Fitting a minibinder to a Mycobacteroides helix-turn-helix regulator

How does a small helical protein grip a surface that is oily in the middle and charged around the edge? Burying nonpolar side chains is favorable only if their shapes fit, and polar groups must find partners that make up for the water they give up. The site considered here, on a helix-turn-helix transcriptional regulator from Mycobacteroides, poses both problems. Every structure and binding effect described comes from computer prediction, not from laboratory measurement.

The target sequence, possibly one domain of the protein: MTISTDYAPAPVWDMADRLAKSLRVADMTAGEMADYLEVHRNTVGAWLKGRSEPKRPQLIAWSLRTGLSYDWIKDGTVPAPPNGPDGDESCPGESNPRPIHYE

The starting 78-residue binder: SMSPATKKITKAILKALKKRVGDDDDDDDDDDDVTLDTVKKLAEANGSARLESAIDAIEDLKDDDIRILIRFLRKILA

In silico complex, binder last:
């Protein structure tokens, strides 16, 4: 028996989501990052809401300050789990989409 | 806060970037072998694939963006 539902699309992780996650992993506030990048807190807020994107030097500095992969933050590239100081708590931006609908 | 390994490599990145833009050779008389290539090898030796990702992203920045990044790294490392 199948209910005729739209499979509600899981929200797609975007750069804004990965930026927010990286702050939480690094235990940083948006205000602290804004200070480091010499932007207003509202600018970081816009990045975290997906209304704009950081430029490349800002994103690189963000990566270095948080310790997360630049490639992952930028486009969600998900290699093997990262080795190094925080190797096991990093939640990749793309979840493993194993099918949950086996009939 | 930043891990010691990340801080060490980030300091090396800053030094390499200052040399690359060459506007004011810094006044320090430290070893001048530091380049992005040597810093990338340091990141590899520390098993820091995520730092390698950042270094790769730096390699094709234009000088104006490198100067901006230098300013950010000084602040982050302060």
């Amino acid at each position: 028996m199948t209910i005729s539902t739209d499979y509600a699309p899981a929200p797609v992780w975007d750069m804004a989501d990965r930026l927010a996650k990286s702050l939480r992993v690094a235990d940083m506030t948006a205000g602290e990052m804004a200070d480091y990048l010499e932007v207003h807190r509202n600018t970081v807020g816009a990045w975290l809401k997906g209304r704009s994107e950081p430029k490349r030097p800002q994103l690189i500095a963000w990566s270095l300050r948080t310790g997360l992969s630049y490639d992952w933050i930028k486009d969600g590239t998900v290699p093997a789990p990262p080795n190094g100081p925080d190797g096991d708590e990093s939640c990749p931006g793309e979840s493993n989409p194993r099918p949950i609908h086996y009939e | 806060s930043m891990s010691p390994a990340t801080k060490k490599i980030t300091k090396a990145i800053l030094k390499a970037l200052k040399k690359r833009v060459g506007d004011d050779d810094d006044d320090d008389d430290d070893d001048d072998d530091v380049t992005l290539d040597t810093v990338k090898k340091l990141a590899e030796a520390n098993g820091s694939a995520r730092l390698e990702s950042a270094i790769d992203a730096i390699e094709d920045l234009k000088d104006d963006d490198i100067r901006i990044l230098i300013r950010f790294l000084r602040k982050i490392l302060a």

The binder rests mainly its third and fourth helices on a patch formed by target Y36, L37, P57, I60, A61, L64 and Y70, bordered by the charged E38, R56, R65 and D71. Mutations are always in the binder. Each candidate is built from the current lead, initially the starting design, and compared with it.

1. Q: Binder A54, in helix 3, touches target L64, while F72, in helix 4, lies against target L37, E38, P57, Q58 and A61. Would a candidate with A54→L and F72→L outcompete the current lead? A: Plausibly not; they look evenly matched, so the lead stays. L54 adds target I60 and Y70, but L72 gives up E38 and P57, and binder S53 loses several hydrogen bonds. Gains and losses may cancel, though neither mutation is tested alone.

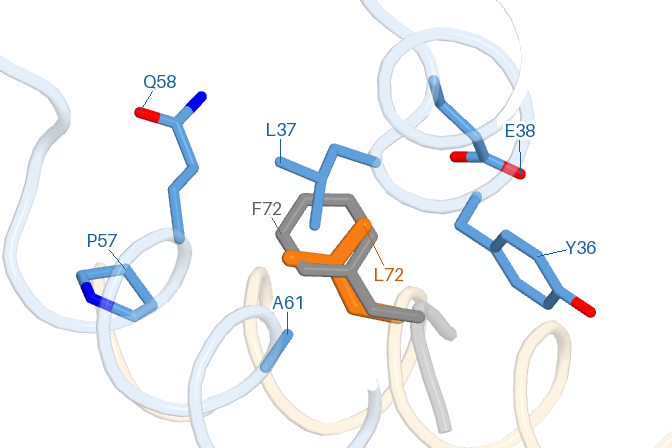
F72→L beside target Y36, L37, E38, P57, Q58 and A61, with the old side chain gray, the new one orange and target residues blue. Here and below, any dashes link polar atoms that lie close in one sampled model; only those that persist from model to model count as bonds in the text.

2. Q: Binder K75, in helix 4, forms a salt bridge with target E38, hydrogen-bonds to the D35 backbone and leans on Y36. Is K75→I affinity-enhancing, affinity-reducing or neutral? A: Neutral, by prediction, and it is not kept. Isoleucine retains only the Y36 contact. The polar links appear dispensable, perhaps because water competes well for them at the edge of the site.

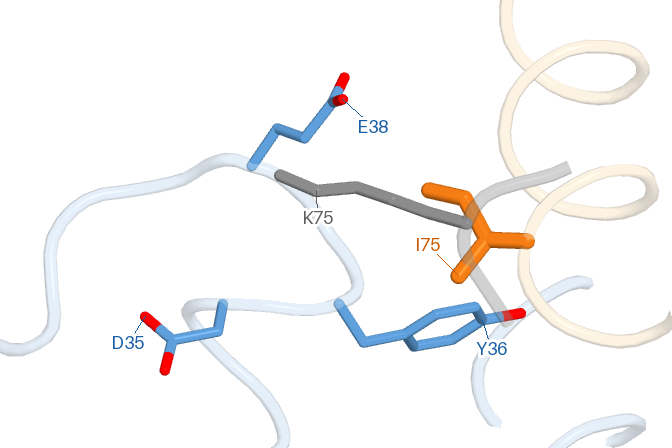
K75→I with target D35, Y36 and E38.

3. Q: Binder D65, in helix 4, rests against target P57. How would binding shift with D65→V? A: It would probably not shift, and the lead stands. Valine touches the same proline, while a few contacts elsewhere come and go. This contact does not seem to need a charge.

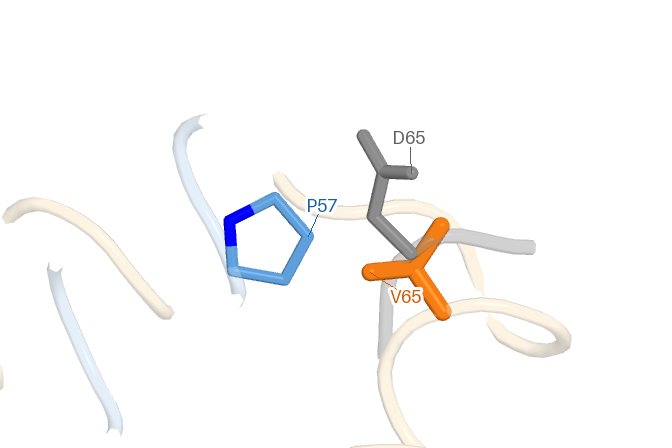
D65→V next to target P57.

4. Q: Binder R71, in helix 4, pairs its charge with target E38. Would R71→W beat the current lead? A: No, it would plausibly lose, and it is dropped. Tryptophan touches and hydrogen-bonds to E38, but binder F72 loses contact with that residue. A bulky, rigid ring may sit poorly at this polar rim.

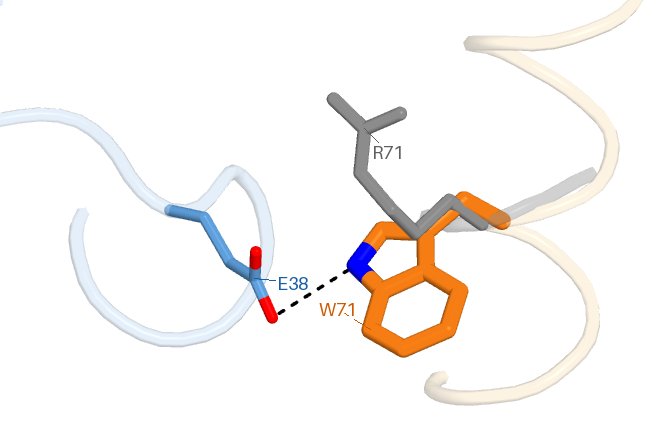
R71→W next to target E38.

5. Q: Binder S53, in helix 3, hydrogen-bonds to target S69 and D71 and to the backbone of Y70 and D71. How should S53→H be classified? A: As affinity-reducing in the model, so serine stays. Histidine keeps contact and one hydrogen bond with D71, and binder A54 comes off target L64. The larger ring may hold helix 3 away from the surface.

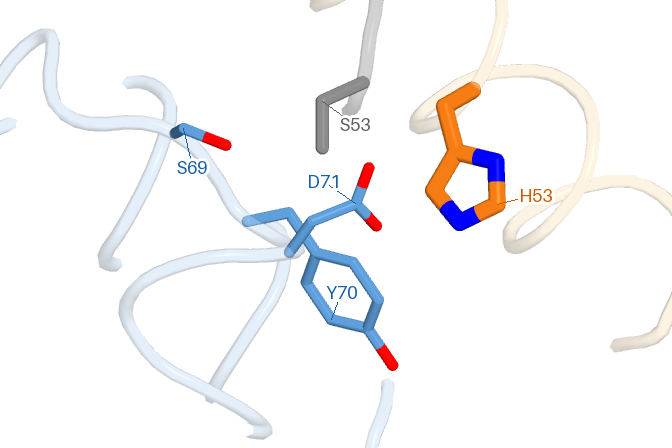
S53→H with target S69, Y70 and D71.

6. Q: Binder A57, in helix 3, nestles against target I60 and Y70, and binder D65 touches target P57. What would A57→Y with D65→I do to binding? A: It would likely weaken greatly, and both are discarded. The model cannot place this binder reliably, so there are no contacts to interpret. Since the similar valine is tolerated at 65, crowding by tyrosine is the likelier cause, though unproven.

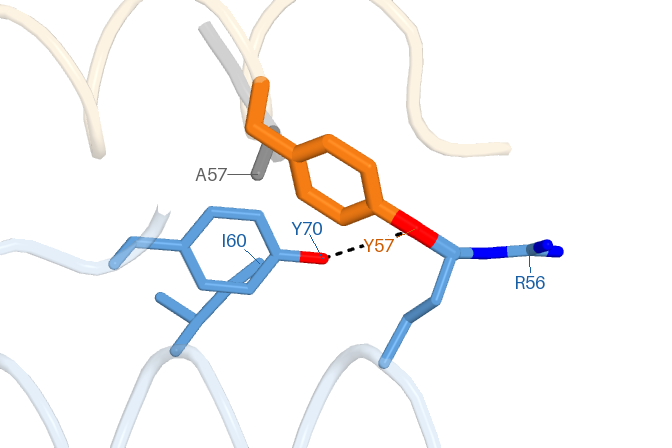
A57→Y with target R56, I60 and Y70.

7. Q: Binder D60, in helix 3, forms a salt bridge with target R56, and I76, in helix 4, contacts target Y36, A61 and R65. Would D60→E with I76→M outcompete the current lead? A: Yes, plausibly, and this candidate becomes the lead. E60 only grazes R56, while M76 meets Y36, L64 and R65. Binder F72 and K75 gain hydrogen bonds with target Y36. Flexible methionine may let helix 4 settle better, but the credit cannot be divided between the mutations.

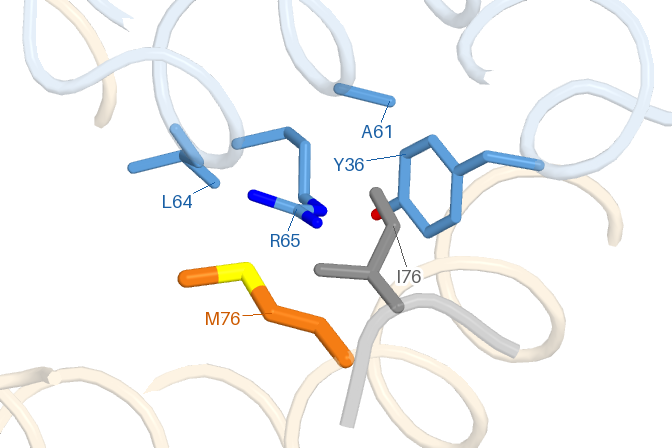
I76→M among target Y36, A61, L64 and R65.

8. Q: Binder A57 still sits against target I60 and Y70. Does A57→M enhance affinity, reduce it or leave it alone? A: It is predicted to reduce it, so alanine remains. Methionine finds no additional partners, and binder S53 loses hydrogen bonds to target S69, Y70 and D71. Together with the tyrosine result, this suggests little spare room beneath helix 3.

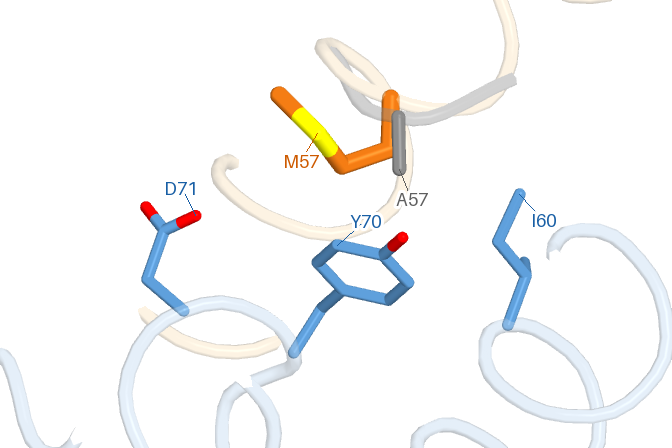
A57→M with target I60, Y70 and D71.

9. Q: Binder R71 has its salt bridge to target E38. How would binding respond to the charge reversal R71→E? A: It would probably stay about the same, and the lead is unchanged. Glutamate makes no lasting contact with the target. The bridge therefore seems to add little, and tryptophan's predicted penalty more likely reflects its bulk than the missing charge.

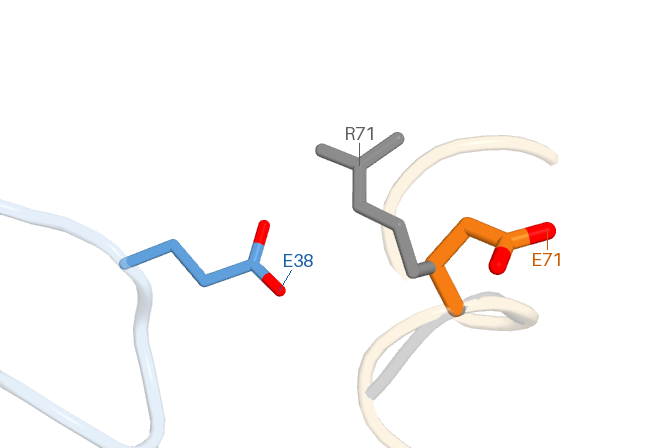
R71→E near target E38.

10. Q: Binder S53 hydrogen-bonds along target S69 to D71, while binder K75 engages target D35, Y36 and E38. Would S53→D with K75→Q win against the current lead? A: No, plausibly it would lose, and neither is kept. D53 still bonds to S69 but brings a negative charge close to D71. Q75 stays on Y36 and hydrogen-bonds to E38. Because position 75 tolerates an uncharged isoleucine, repulsion at 53 is the stronger suspect.

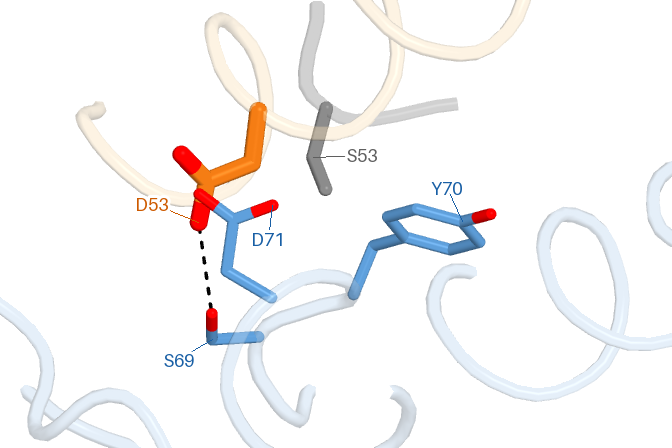
S53→D with target S69, Y70 and D71.

11. Q: Binder K8, in helix 1, has no regular partner on the target, and binder D65 touches target P57. Which class fits K8→R with D65→N? A: Affinity-reducing, according to the prediction, so the pair is set aside. R8 remains clear of the target, N65 still touches P57, and binder R71 adds contact with target E38. These contacts do not explain the decline.

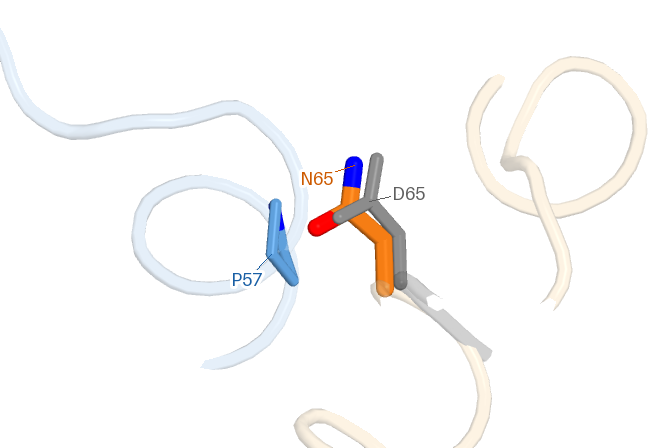
D65→N next to target P57.

12. Q: Binder A54 rests on target L64. How would binding change with A54→I? A: It would likely weaken, and the lead holds. Isoleucine touches only L64, and although binder R50 gains a hydrogen bond to the target S63 backbone, binder S53 loses several. Leucine, tolerated in an earlier pair, reaches further; isoleucine branches right beside the backbone and may be harder to accommodate.

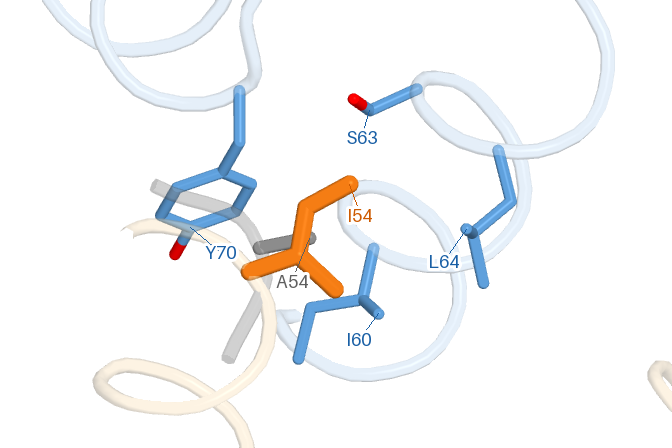
A54→I with target I60, S63, L64 and Y70.

13. Q: Binder S53 retains its hydrogen bonds to target S69, Y70 and D71. Would S53→P outcompete the current lead? A: Yes, it plausibly would, and it becomes the new lead. Proline simply rests against D71, without any of those bonds. Binder M2, I13 and L51 gain contacts with target R65, L64 and G67, respectively, while binder R50 loosens. The compact, rigid ring may reseat helix 3 favorably, so lost serine bonds alone are a poor explanation for earlier setbacks.

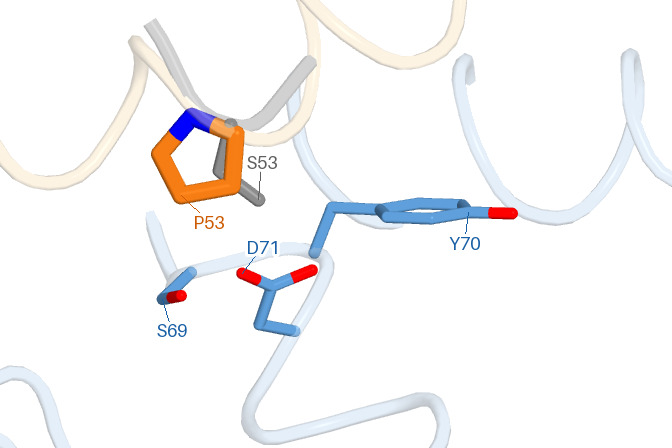
S53→P with target S69, Y70 and D71.

14. Q: Binder R50, in helix 3, now only brushes target G67 through Y70. Is R50→Q enhancing, reducing or neutral for affinity? A: The prediction is neutral, and arginine stays. Glutamine makes a hydrogen bond to the G67 backbone, which may merely replace one with water.

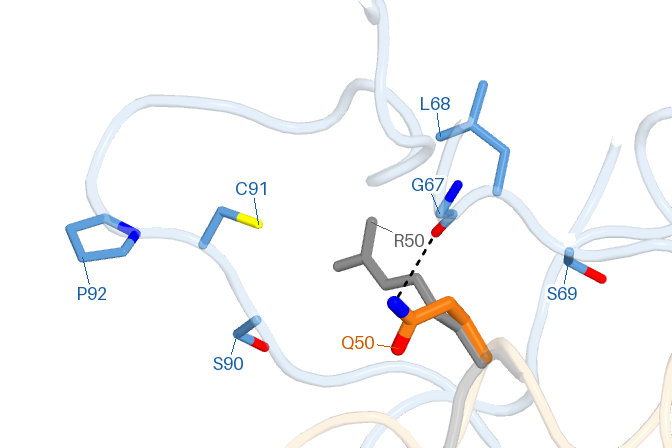
R50→Q with target G67, L68, S69 and the S90 to P92 stretch.

15. Q: Binder S1, at the chain's tip, skims target R65, and binder A54 sits on target L64. How would binding shift with S1→V and A54→Y? A: It would likely weaken sharply, so neither is carried forward. V1 has no stable partner. Y54 touches target I60, S63, L64 and Y70 and hydrogen-bonds to S63, but the binder moves, and its M2, L51 and I58 lose contacts. The ring probably forces the displacement, though it is not tested alone.

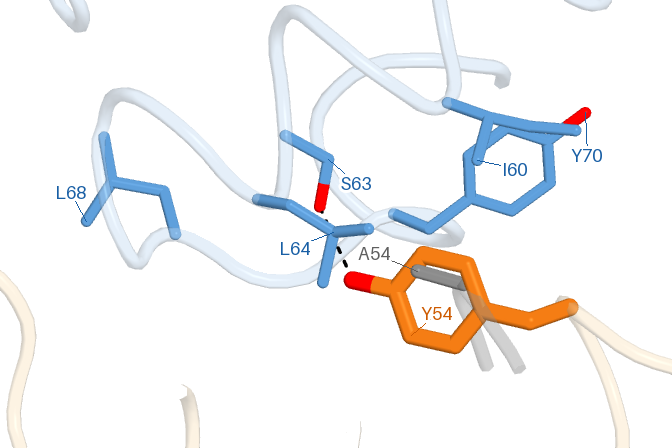
A54→Y among target I60, S63, L64, L68 and Y70.

16. Q: Binder L51, in helix 3, lies against target G67. Would L51→Y beat the current lead? A: No, it would plausibly lose by a wide margin, and leucine stays. Tyrosine contacts target L64 instead, and the interface rearranges, with binder M2 leaving target R65 and binder F72 trading target P57 for Y36. The ring may be too large for leucine's space.

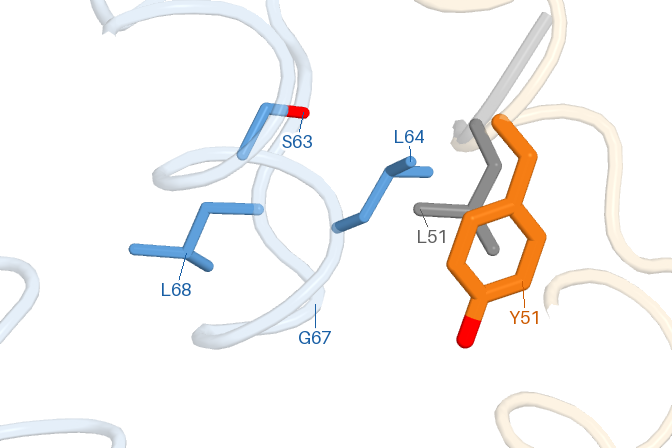
L51→Y with target S63, L64, G67 and L68.

17. Q: Binder R50 lightly touches the target loop around G67, and binder L51 rests on that glycine. How would R50→Q combined with L51→Y be classified? A: As affinity-reducing in the model, though less severely than L51→Y alone; the lead stands. Q50 makes only glancing contact, while Y51 reaches both target L64 and G67. Glutamine may give the ring some room, but apparently not enough.

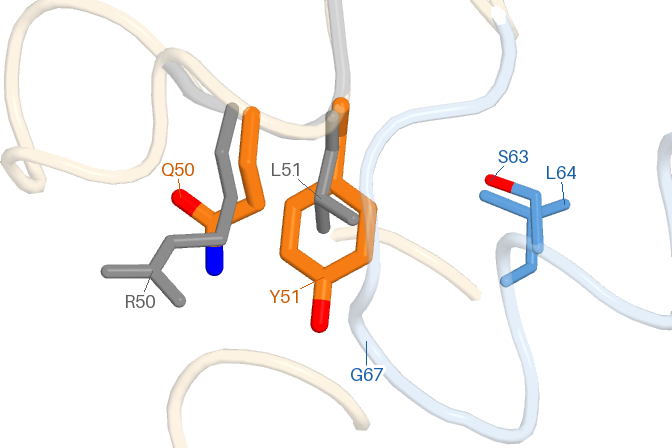
R50→Q and L51→Y with target S63, L64 and G67, the old binder overlaid on the new pose.

18. Q: Binder K75 bonds to the target D35 backbone, touches Y36 and pairs with E38. What would K75→R do to binding? A: Probably little, so lysine is retained. Arginine reproduces these interactions and adds some packing against E38, as might be expected of another long, positive side chain.

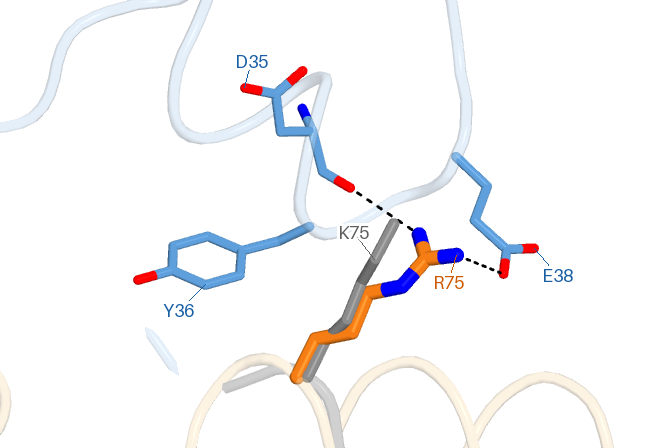
K75→R with target D35, Y36 and E38.

The best design overall carries S53→P, D60→E and I76→M, and is predicted to bind far better than the start. In its confidently modelled interface, binder E60 forms a salt bridge with target R56, and binder M76 contacts target Y36, A61 and R65.

Its sequence: SMSPATKKITKAILKALKKRVGDDDDDDDDDDDVTLDTVKKLAEANGSARLEPAIDAIEELKDDDIRILIRFLRKMLA

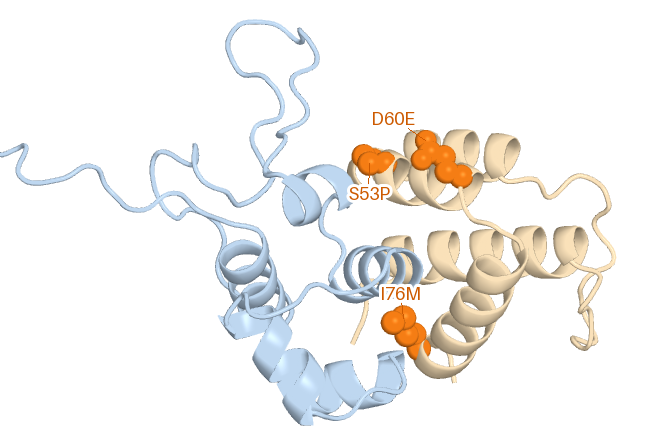
The whole final complex, with the target pale blue, the binder pale orange and side chains that differ from the start as orange spheres.

What does this target want from a binder? The predictions favor a close nonpolar fit. Binder A54, A57, I58, L61, L69 and L73, helped by I13, cover the patch around target I60 and L64, while binder F72 spans target L37, P57 and A61. Many of these are never varied, so their role rests on modelled contacts. Along helix 3, the favored choices are leucine at 51, a compact proline at 53, and alanine at 54 and 57, though leucine at 54 is tolerated in one pairing. Glutamate at 60 and methionine at 76 are favored as a pair.

At the rim, binder positions 50, 65, 71 and 75 can each give up their original charge with little predicted effect. The predictions argue against aromatic rings at 51, 53 and 71, and probably at 54 and 57; against isoleucine at 54 or methionine at 57; and probably against an acid facing target D71. Here, a side chain that lets the helices sit snugly appears to be worth more than one that adds contacts of its own.